User: The target is a bacterial KH domain-containing protein, possibly just one domain of it: MDVEKLIRDIVNPLVDNKDAIMIRQMPSGEENEVIMLVIGESNDIARLIGRGGSVADSIRKVVSVAGKLNDKRIRIKFESFESANLE
The starting binder is an antibody Fv: VH: EVQLVESGGGVVQPGRSLRLSCAASGFRFSGYDMHWVRQAPGKGLEWVAVITSDGSKKYYADSVKGRFTISRDNSKSTLYLQMNNLRAEDTAVYYCAREKRPYDTESRKLARFLDYWGQGTLVTVSS VL: QSVLTQPPSVSAAPGQKVTISCSGSSSSSLVRFVSWYQQLPGTAPKLLIYDVSLRPSGIPDRFSGSKSGTSATLGITGLQTGDEADYYCGTFLSSINKYVFGGGTKLTVL

Computed backbone of the complex, before any changes:
């Protein structure tokens, strides 16, 4: 399973500037666990998180199912290019 | 590129006041919480204060609370530290630092850290 | 003093590997989001690792971070003389809205 492609397919319809979305796979230091870092413009990242993290929770749950099918634990983190104040 | 330039350090007598400035460029200053961190000669890093991006909340280390005031002017992209009633133990290099905070979906928490630092300005409190 | 405890010094030869620990001995939450800062002699600190294991752009992959239990660890492989510096761990304490650093570790490359 291409987890990066899955995340991109979920995220792209939810953002204004999908071409600026970068996804990096990073080791977590734990076996069978990877970190997927989603980087984008501030307004897009704020939308991907949603109020109270509600959108981020939905994304995590969908990706977690795919991870289990491939015996991987996938952690998702969001990062904006410029602004740090994610709400 | 992101730059933070501190100024206003100098030699002052105990009990006097000094105001530090930190000029920011290369990023949207008003979008970031900002910090002051100090380092006494030959010692480790000591966090001093933080101000939220809109200036609405301020927090201080116990060692400076009541004597130091952090502030910002977002129209000038400048961070300030007003230091009153200075003591010998306040002698240090003072750094301004920008906070960044990626969001962890699992814990629903922000991982807050200091991603860019200025080169510092030296404050010497000496009689 | 600090709620984050680091060894005061470590040393190793060029080309070797070293680890630097940062212990939040009372709580694993103290190292949940730990960051590492490098301070070369005479310079300002620089972010080296954030959120336990993430590397900013420009930091080579011979620098790594991990955590286990109440401790976080900075790993450096392929040591170079230019890695000789002070290393600080740091974390934000959300309960009191304050940032804290470990006491620092001096790395000597012999």
């Amino acid at each position: 399973m291409d987890v990066e492609k899955l995340i991109r397919d979920i995220v792209n319809p939810l953002v204004d500037n999908k071409d600026a979305i970068m996804i990096r796979q990073m080791p977590s230091g734990e076996e069978n666990e990877v970190i997927m870092l989603v980087i984008g413009e501030s307004n897009d990242i704020a939308r991907l998180i949603g109020r109270g993290g509600s959108v981020a929770d939905s994304i995590r749950k969908v990706v977690s199912v795919a991870g289990k099918l491939n015996d991987k634990r996938i952690r998702i983190k969001f990062e904006s290019f410029e602004s740090a104040n994610l709400e | 590129e992101v730059q933070l330039v501190e100024s206003g350090g100098g030699v002052v007598q105990p009990g006097r006041s000094l105001r530090l400035s930190c000029a920011a460029s290369g990023f949207r200053f008003s979008g970031y919480d900002m910090h002051w961190v100090r380092q006494a000669p030959g010692k480790g890093l000591e966090w001093v204060a933080v101000i939220t991006s809109d200036g609405s909340k301020k927090y201080y280390a116990d060692s400076v609370k009541g004597r130091f005031t952090i502030s910002r002017d977002n129209s000038k992209s400048t961070l300030y530290l007003q230091m009153n009633n200075l003591r010998a133990e306040d002698t240090a290099v003072y750094y301004c630092a920008r906070e960044k905070r990626p969001y962890d979906t699992e814990s629903r928490k922000l991982a807050r850290f200091l991603d860019y630092w200025g080169q510092g300005t030296l404050v010497t409190v000496s009689s | 003093q600090s709620v984050l405890t680091q060894p005061p010094s470590v040393s190793a030869a060029p080309g070797q590997k070293v680890t630097i620990s940062c212990s939040g001995s009372s709580s694993s939450s103290l190292v949940r989001f730990v960051s590492w800062y490098q301070q070369l002699p005479g310079t300002a600190p620089k972010l080296l690792i954030y959120d336990v294991s993430l590397r900013p752009s420009g930091i080579p992959d011979r620098f790594s971070g991990s955590k286990s239990g109440t401790s976080a660890t900075l790993g450096i492989t392929g040591l170079q003389t230019g890695d000789e510096a002070d290393y600080y761990c740091g974390t934000f304490l959300s309960s009191i809205n304050k940032y804290v650093f470990g006491g620092g570790t001096k790395l000597t490359v012999l």
Where is the site?

Advisor: It spans the target's strands around Met26, Ile35 and Arg73 to Ser80, nearby loops, and helical residues including Ile49, Asp57 and Arg60. Numbering is sequential along each chain. All structures here are models, so every effect on binding is a prediction. Each trial alters the incumbent, the best design so far.

User: What does heavy-chain proline 102 to arginine do?

Advisor: Predicted binding is essentially unchanged, so proline stays. In CDR-H3, proline rests against the target's Glu79. Arginine also reaches Leu37 and Lys77, but its positive charge near Lys77 may cancel the benefit.

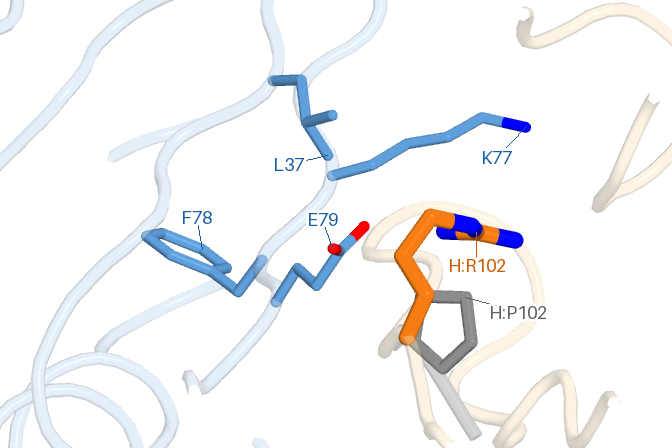
Heavy-chain proline 102 (gray) to arginine (orange), with the target's Leu37, Lys77, Phe78 and Glu79 (blue). Each close-up shows one of several predicted models, with close polar atoms joined by dashes; some don't hold up in repeat predictions, and the text doesn't count them.

User: And light-chain serine 28 to lysine?

Advisor: It scores above the incumbent and replaces it. Neither side chain at this CDR-L1 position makes a lasting target contact, so the contacts leave the gain unexplained.

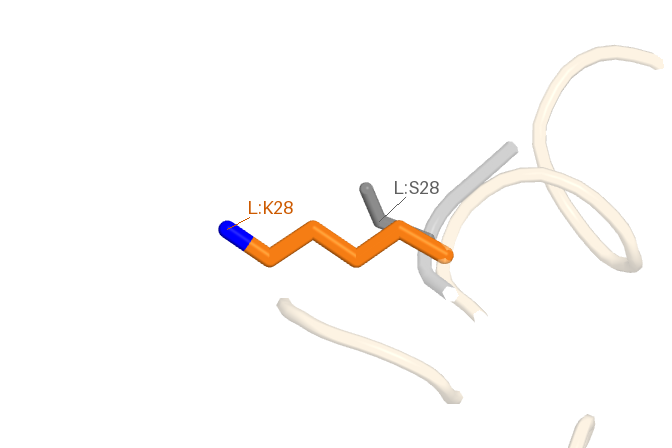
Light-chain serine 28 to lysine, with no target residue near enough to draw.

User: What about light-chain tyrosine 50 to isoleucine?

Advisor: The modelled interface deteriorates sharply, and tyrosine stays. This framework residue lies against the target's Glu79 and hydrogen-bonds to it. The variant has no reliable pose, plausibly because isoleucine offers neither the hydroxyl nor the reach.

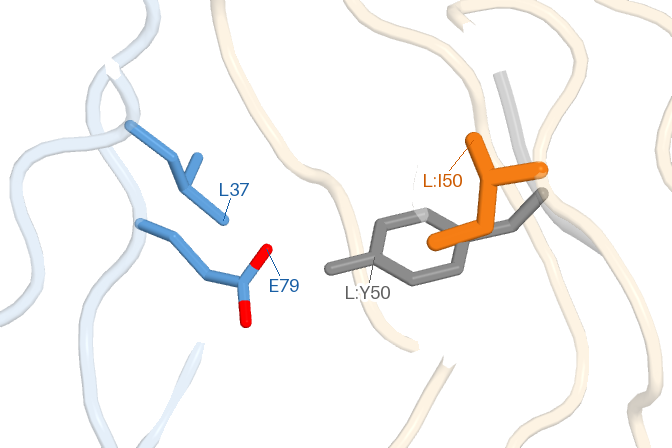
Light-chain tyrosine 50 to isoleucine, overlaid on the earlier pose, with the target's Leu37 and Glu79.

User: How does heavy-chain serine 107 to valine fare?

Advisor: It scores far below the incumbent and is dropped. This CDR-H3 serine has no persistent target contact, yet the valine variant cannot be placed with confidence. A branched side chain might disturb the loop's shape, though the contacts do not establish that.

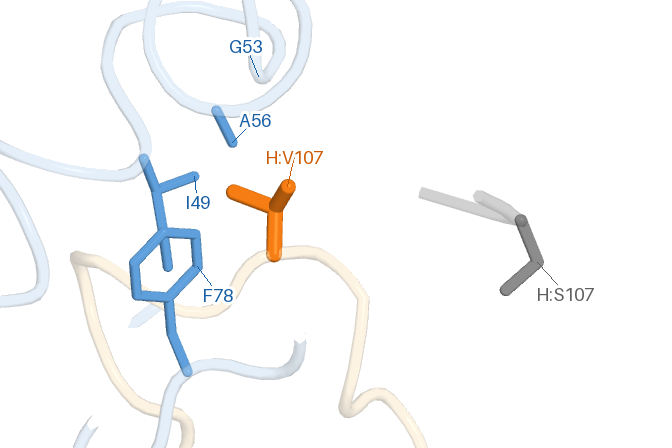
Heavy-chain serine 107 to valine, overlaid on the earlier pose, with the target's Ile49, Gly53, Ala56 and Phe78.

User: And heavy-chain serine 53 to tyrosine?

Advisor: The predicted effect is strongly negative, so serine remains. It sits in CDR-H2 without consistently touching the target, and tyrosine leaves the pose uncertain. The ring may be too bulky, but no lost contact accounts for the result.

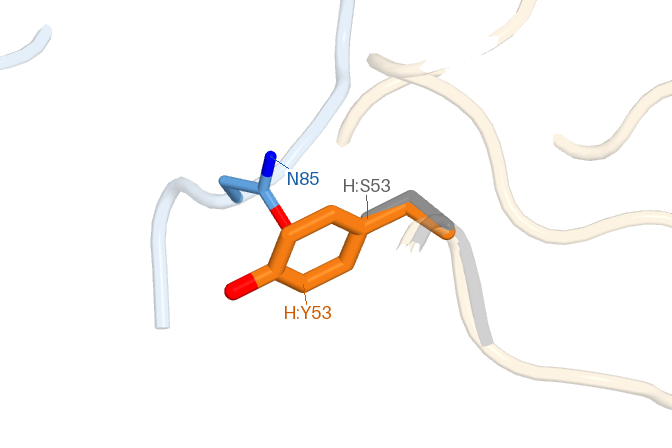
Heavy-chain serine 53 to tyrosine, overlaid on the earlier pose, with the target's Asn85.

User: What happens with heavy-chain tyrosine 103 to leucine?

Advisor: The variant is predicted to bind much more weakly and is set aside. This CDR-H3 tyrosine nestles against the target's Ile49 and Phe78, and its backbone hydrogen-bonds to that of Phe78. Leucine gives no dependable pose, suggesting that this patch needs a broad ring as well as hydrophobicity.

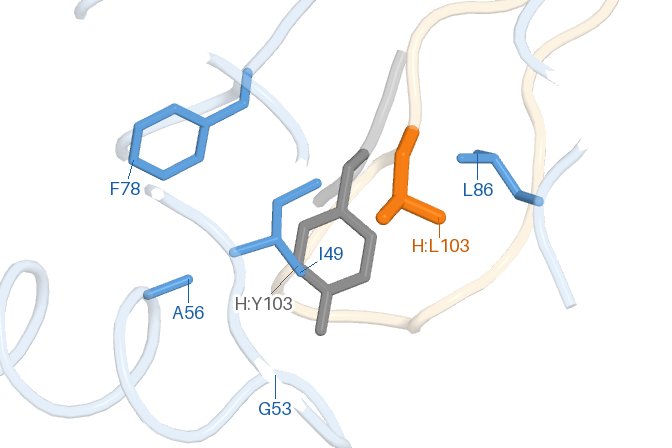
Heavy-chain tyrosine 103 to leucine, with the target's Ile49, Gly53, Ala56, Phe78 and Leu86.

User: What about light-chain leucine 54 to phenylalanine?

Advisor: Predicted binding is greatly reduced, and leucine stays. From CDR-L2, it fits against the target's nonpolar Met26 and Ile35. With phenylalanine the model finds no convincing placement, perhaps because the larger, rigid ring fits that surface poorly.

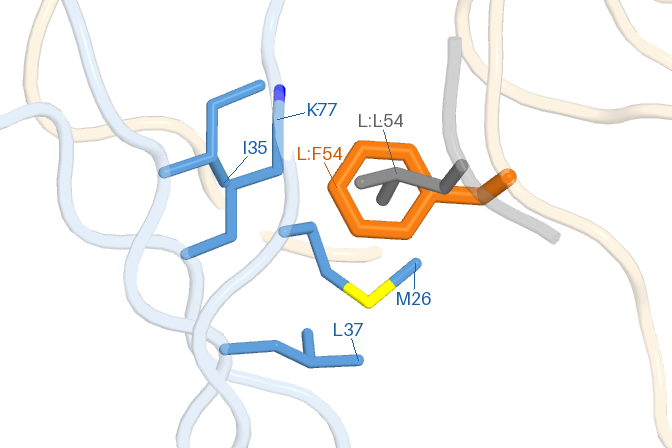
Light-chain leucine 54 to phenylalanine, with the target's Met26, Ile35, Leu37 and Lys77.

User: And light-chain aspartate 51 to tyrosine?

Advisor: It scores well below the incumbent, which stands. This CDR-L2 aspartate lies against the target's Lys77 and forms a salt bridge with it. Tyrosine removes the charge and adds bulk, and either could explain why the pose becomes unreliable.

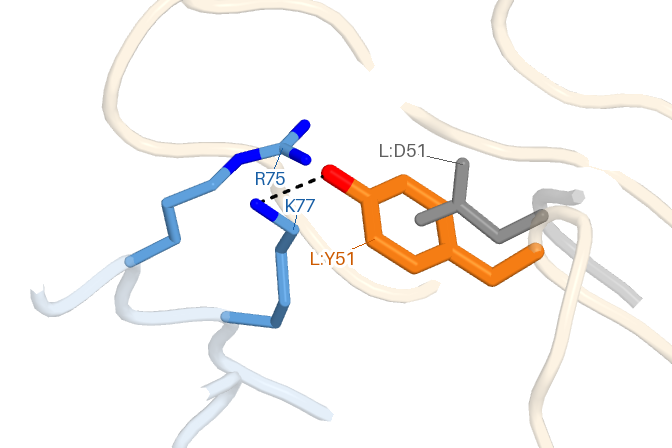
Light-chain aspartate 51 to tyrosine, with the target's Arg75 and Lys77.

User: What does heavy-chain leucine 110 to phenylalanine do?

Advisor: The modelled interface improves, making this the incumbent, with light-chain Lys28 retained. The CDR-H3 leucine touches the target's Leu86 and Glu87, whereas phenylalanine touches Leu86 and Ile49. Trading a charged neighbour for a nonpolar one probably suits the hydrophobic side chain, and extends coverage of the patch beside heavy-chain Tyr103.

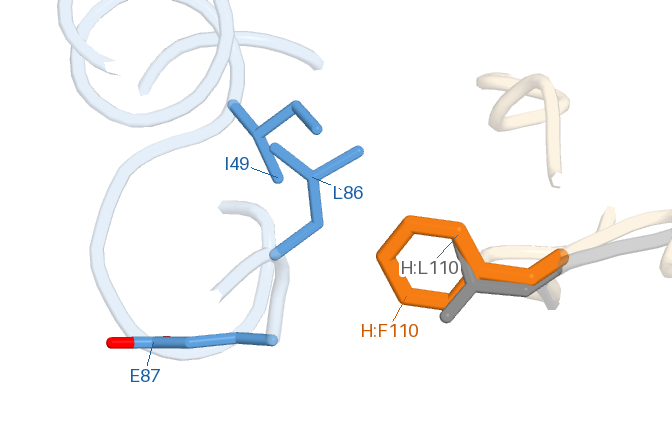
Heavy-chain leucine 110 to phenylalanine, with the target's Ile49, Leu86 and Glu87.

User: How about heavy-chain threonine 105 to glycine?

Advisor: Predicted binding is sharply reduced, so threonine stays. In CDR-H3 it packs against the target's Arg60, Ile76 and Phe78, and hydrogen-bonds to the Ile76 backbone through both its hydroxyl and its own backbone. Glycine keeps only the bond between backbones, which suggests that the side chain does much of the anchoring.

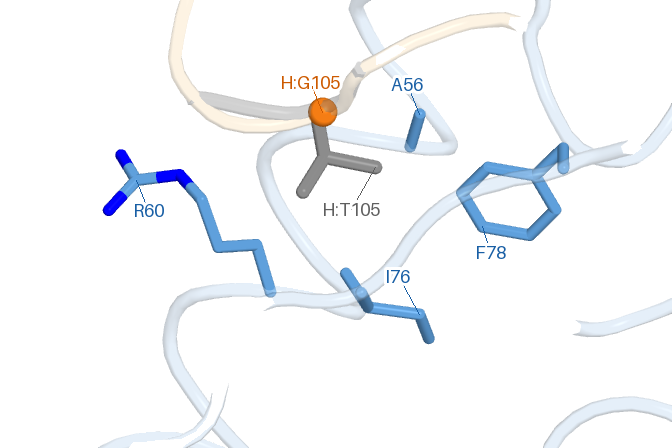
Heavy-chain threonine 105 to glycine, with the target's Ala56, Arg60, Ile76 and Phe78.

User: And heavy-chain proline 102 to valine?

Advisor: The predicted effect is strongly positive, and this becomes the incumbent. Valine keeps proline's contact with the target's Glu79 and adds Lys77, while heavy-chain Asp104 trades its salt bridge to Lys77 for packing against it. Arginine also reaches Lys77, but valine does so without a like charge, which may be the difference. Its branched shape also suits a strand-like backbone.

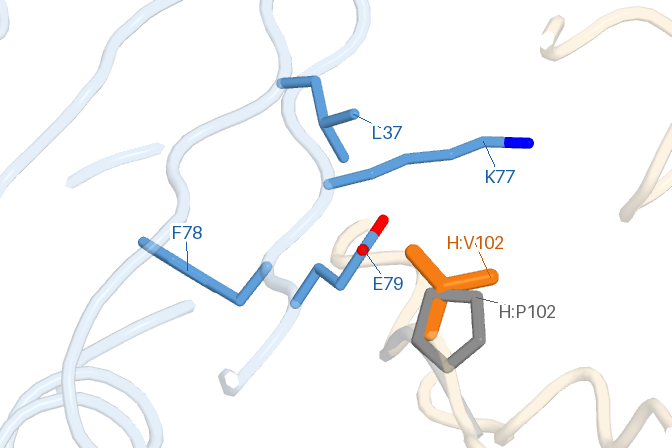
Heavy-chain proline 102 to valine, with the target's Leu37, Lys77, Phe78 and Glu79.

User: What about heavy-chain arginine 108 to lysine?

Advisor: It scores about level with the incumbent, so arginine remains. This CDR-H3 residue forms a salt bridge with the target's Asp57 but sits near the positive Arg60. Lysine loses both the bridge and that repulsion, and simply rests against Asp57. Heavy-chain Tyr103 and Thr105 gain contact with the target's Ala56, while heavy-chain Glu106 approaches the target's like-charged Glu33. These shifts may balance out.

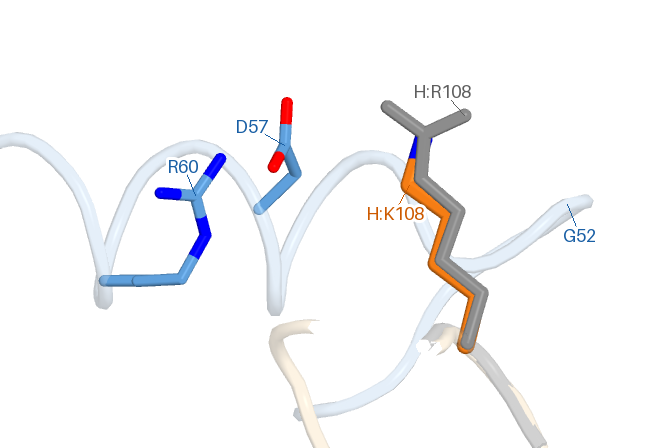
Heavy-chain arginine 108 to lysine, with the target's Gly52, Asp57 and Arg60.

User: And light-chain arginine 55 to leucine?

Advisor: Predicted binding is largely unchanged, and the substitution is not kept. Both side chains at this CDR-L2 position only graze the target's Met26, so their chemistry probably matters little to the interface.

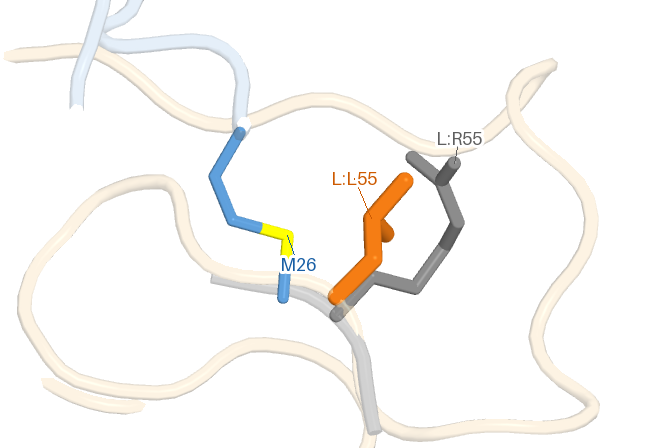
Light-chain arginine 55 to leucine, with the target's Met26.

User: How does heavy-chain glutamate 106 to aspartate fare?

Advisor: The predicted effect is neutral, and glutamate stays. From CDR-H3 it lies along the target's Arg60 and Arg75 and forms a salt bridge with Arg73. The shorter aspartate gives up those contacts for a salt bridge with Arg75. This arginine cluster seems able to supply a partner for either acid.

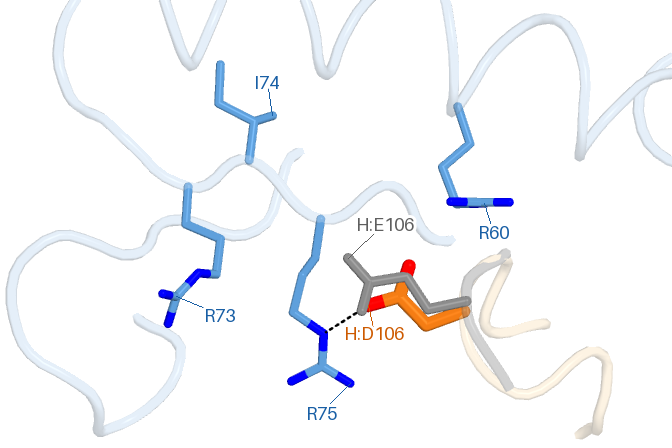
Heavy-chain glutamate 106 to aspartate, with the target's Arg60, Arg73, Ile74 and Arg75.

User: What about light-chain serine 53 to threonine?

Advisor: The modelled interface holds roughly steady, so serine remains. This CDR-L2 residue touches the target's Ser28 and hydrogen-bonds to the backbone of Pro27 and Ser28. Threonine keeps the touch but loses the bonds, and light-chain Ser66 loses contact with the target's Gly29. These peripheral contacts appear to contribute little.

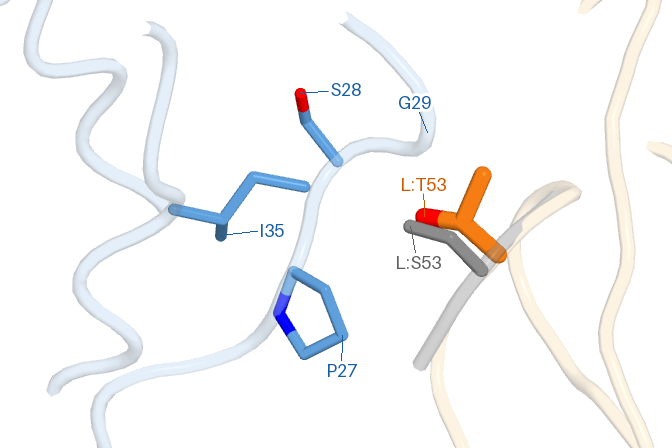
Light-chain serine 53 to threonine, with the target's Pro27, Ser28, Gly29 and Ile35.

User: Which design is best overall?

Advisor: The incumbent carrying light-chain Lys28 and heavy-chain Val102 and Phe110. It is predicted to bind far more tightly than the start, with a confidently modelled interface.

Its sequence is: VH: EVQLVESGGGVVQPGRSLRLSCAASGFRFSGYDMHWVRQAPGKGLEWVAVITSDGSKKYYADSVKGRFTISRDNSKSTLYLQMNNLRAEDTAVYYCAREKRVYDTESRKFARFLDYWGQGTLVTVSS VL: QSVLTQPPSVSAAPGQKVTISCSGSSSKSLVRFVSWYQQLPGTAPKLLIYDVSLRPSGIPDRFSGSKSGTSATLGITGLQTGDEADYYCGTFLSSINKYVFGGGTKLTVL

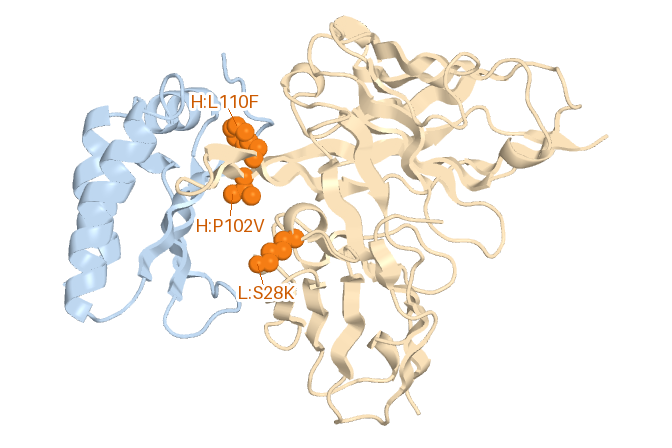
The final complex, with the target pale blue, the binder pale orange, and side chains that differ from the start as orange spheres.

User: What does this target want from a binder?

Advisor: The predictions favor a CDR-H3 that pairs with the target's strand at Ile76 and Phe78. On the heavy chain, that means compact, uncharged Val102 against the target's Lys77 and Glu79, aromatic Tyr103 and Phe110 over its Ile49, Phe78 and Leu86 patch, and Thr105 supplying both packing and a hydroxyl. Either acid serves at heavy-chain position 106, and either arginine or lysine at 108.

On the light chain, they favor Tyr50 hydrogen-bonding to the target's Glu79, acidic Asp51 at its Lys77, and aliphatic Leu54 on its Met26 and Ile35. Light-chain Lys28 is also favored, for reasons the contacts do not reveal.

The predictions argue against shrinking heavy-chain Tyr103 or Thr105 or light-chain Tyr50, and against large rings at light-chain positions 51 and 54. They also disfavor added bulk at heavy-chain Ser53 and Ser107, where even a residue without lasting target contact can be costly to replace.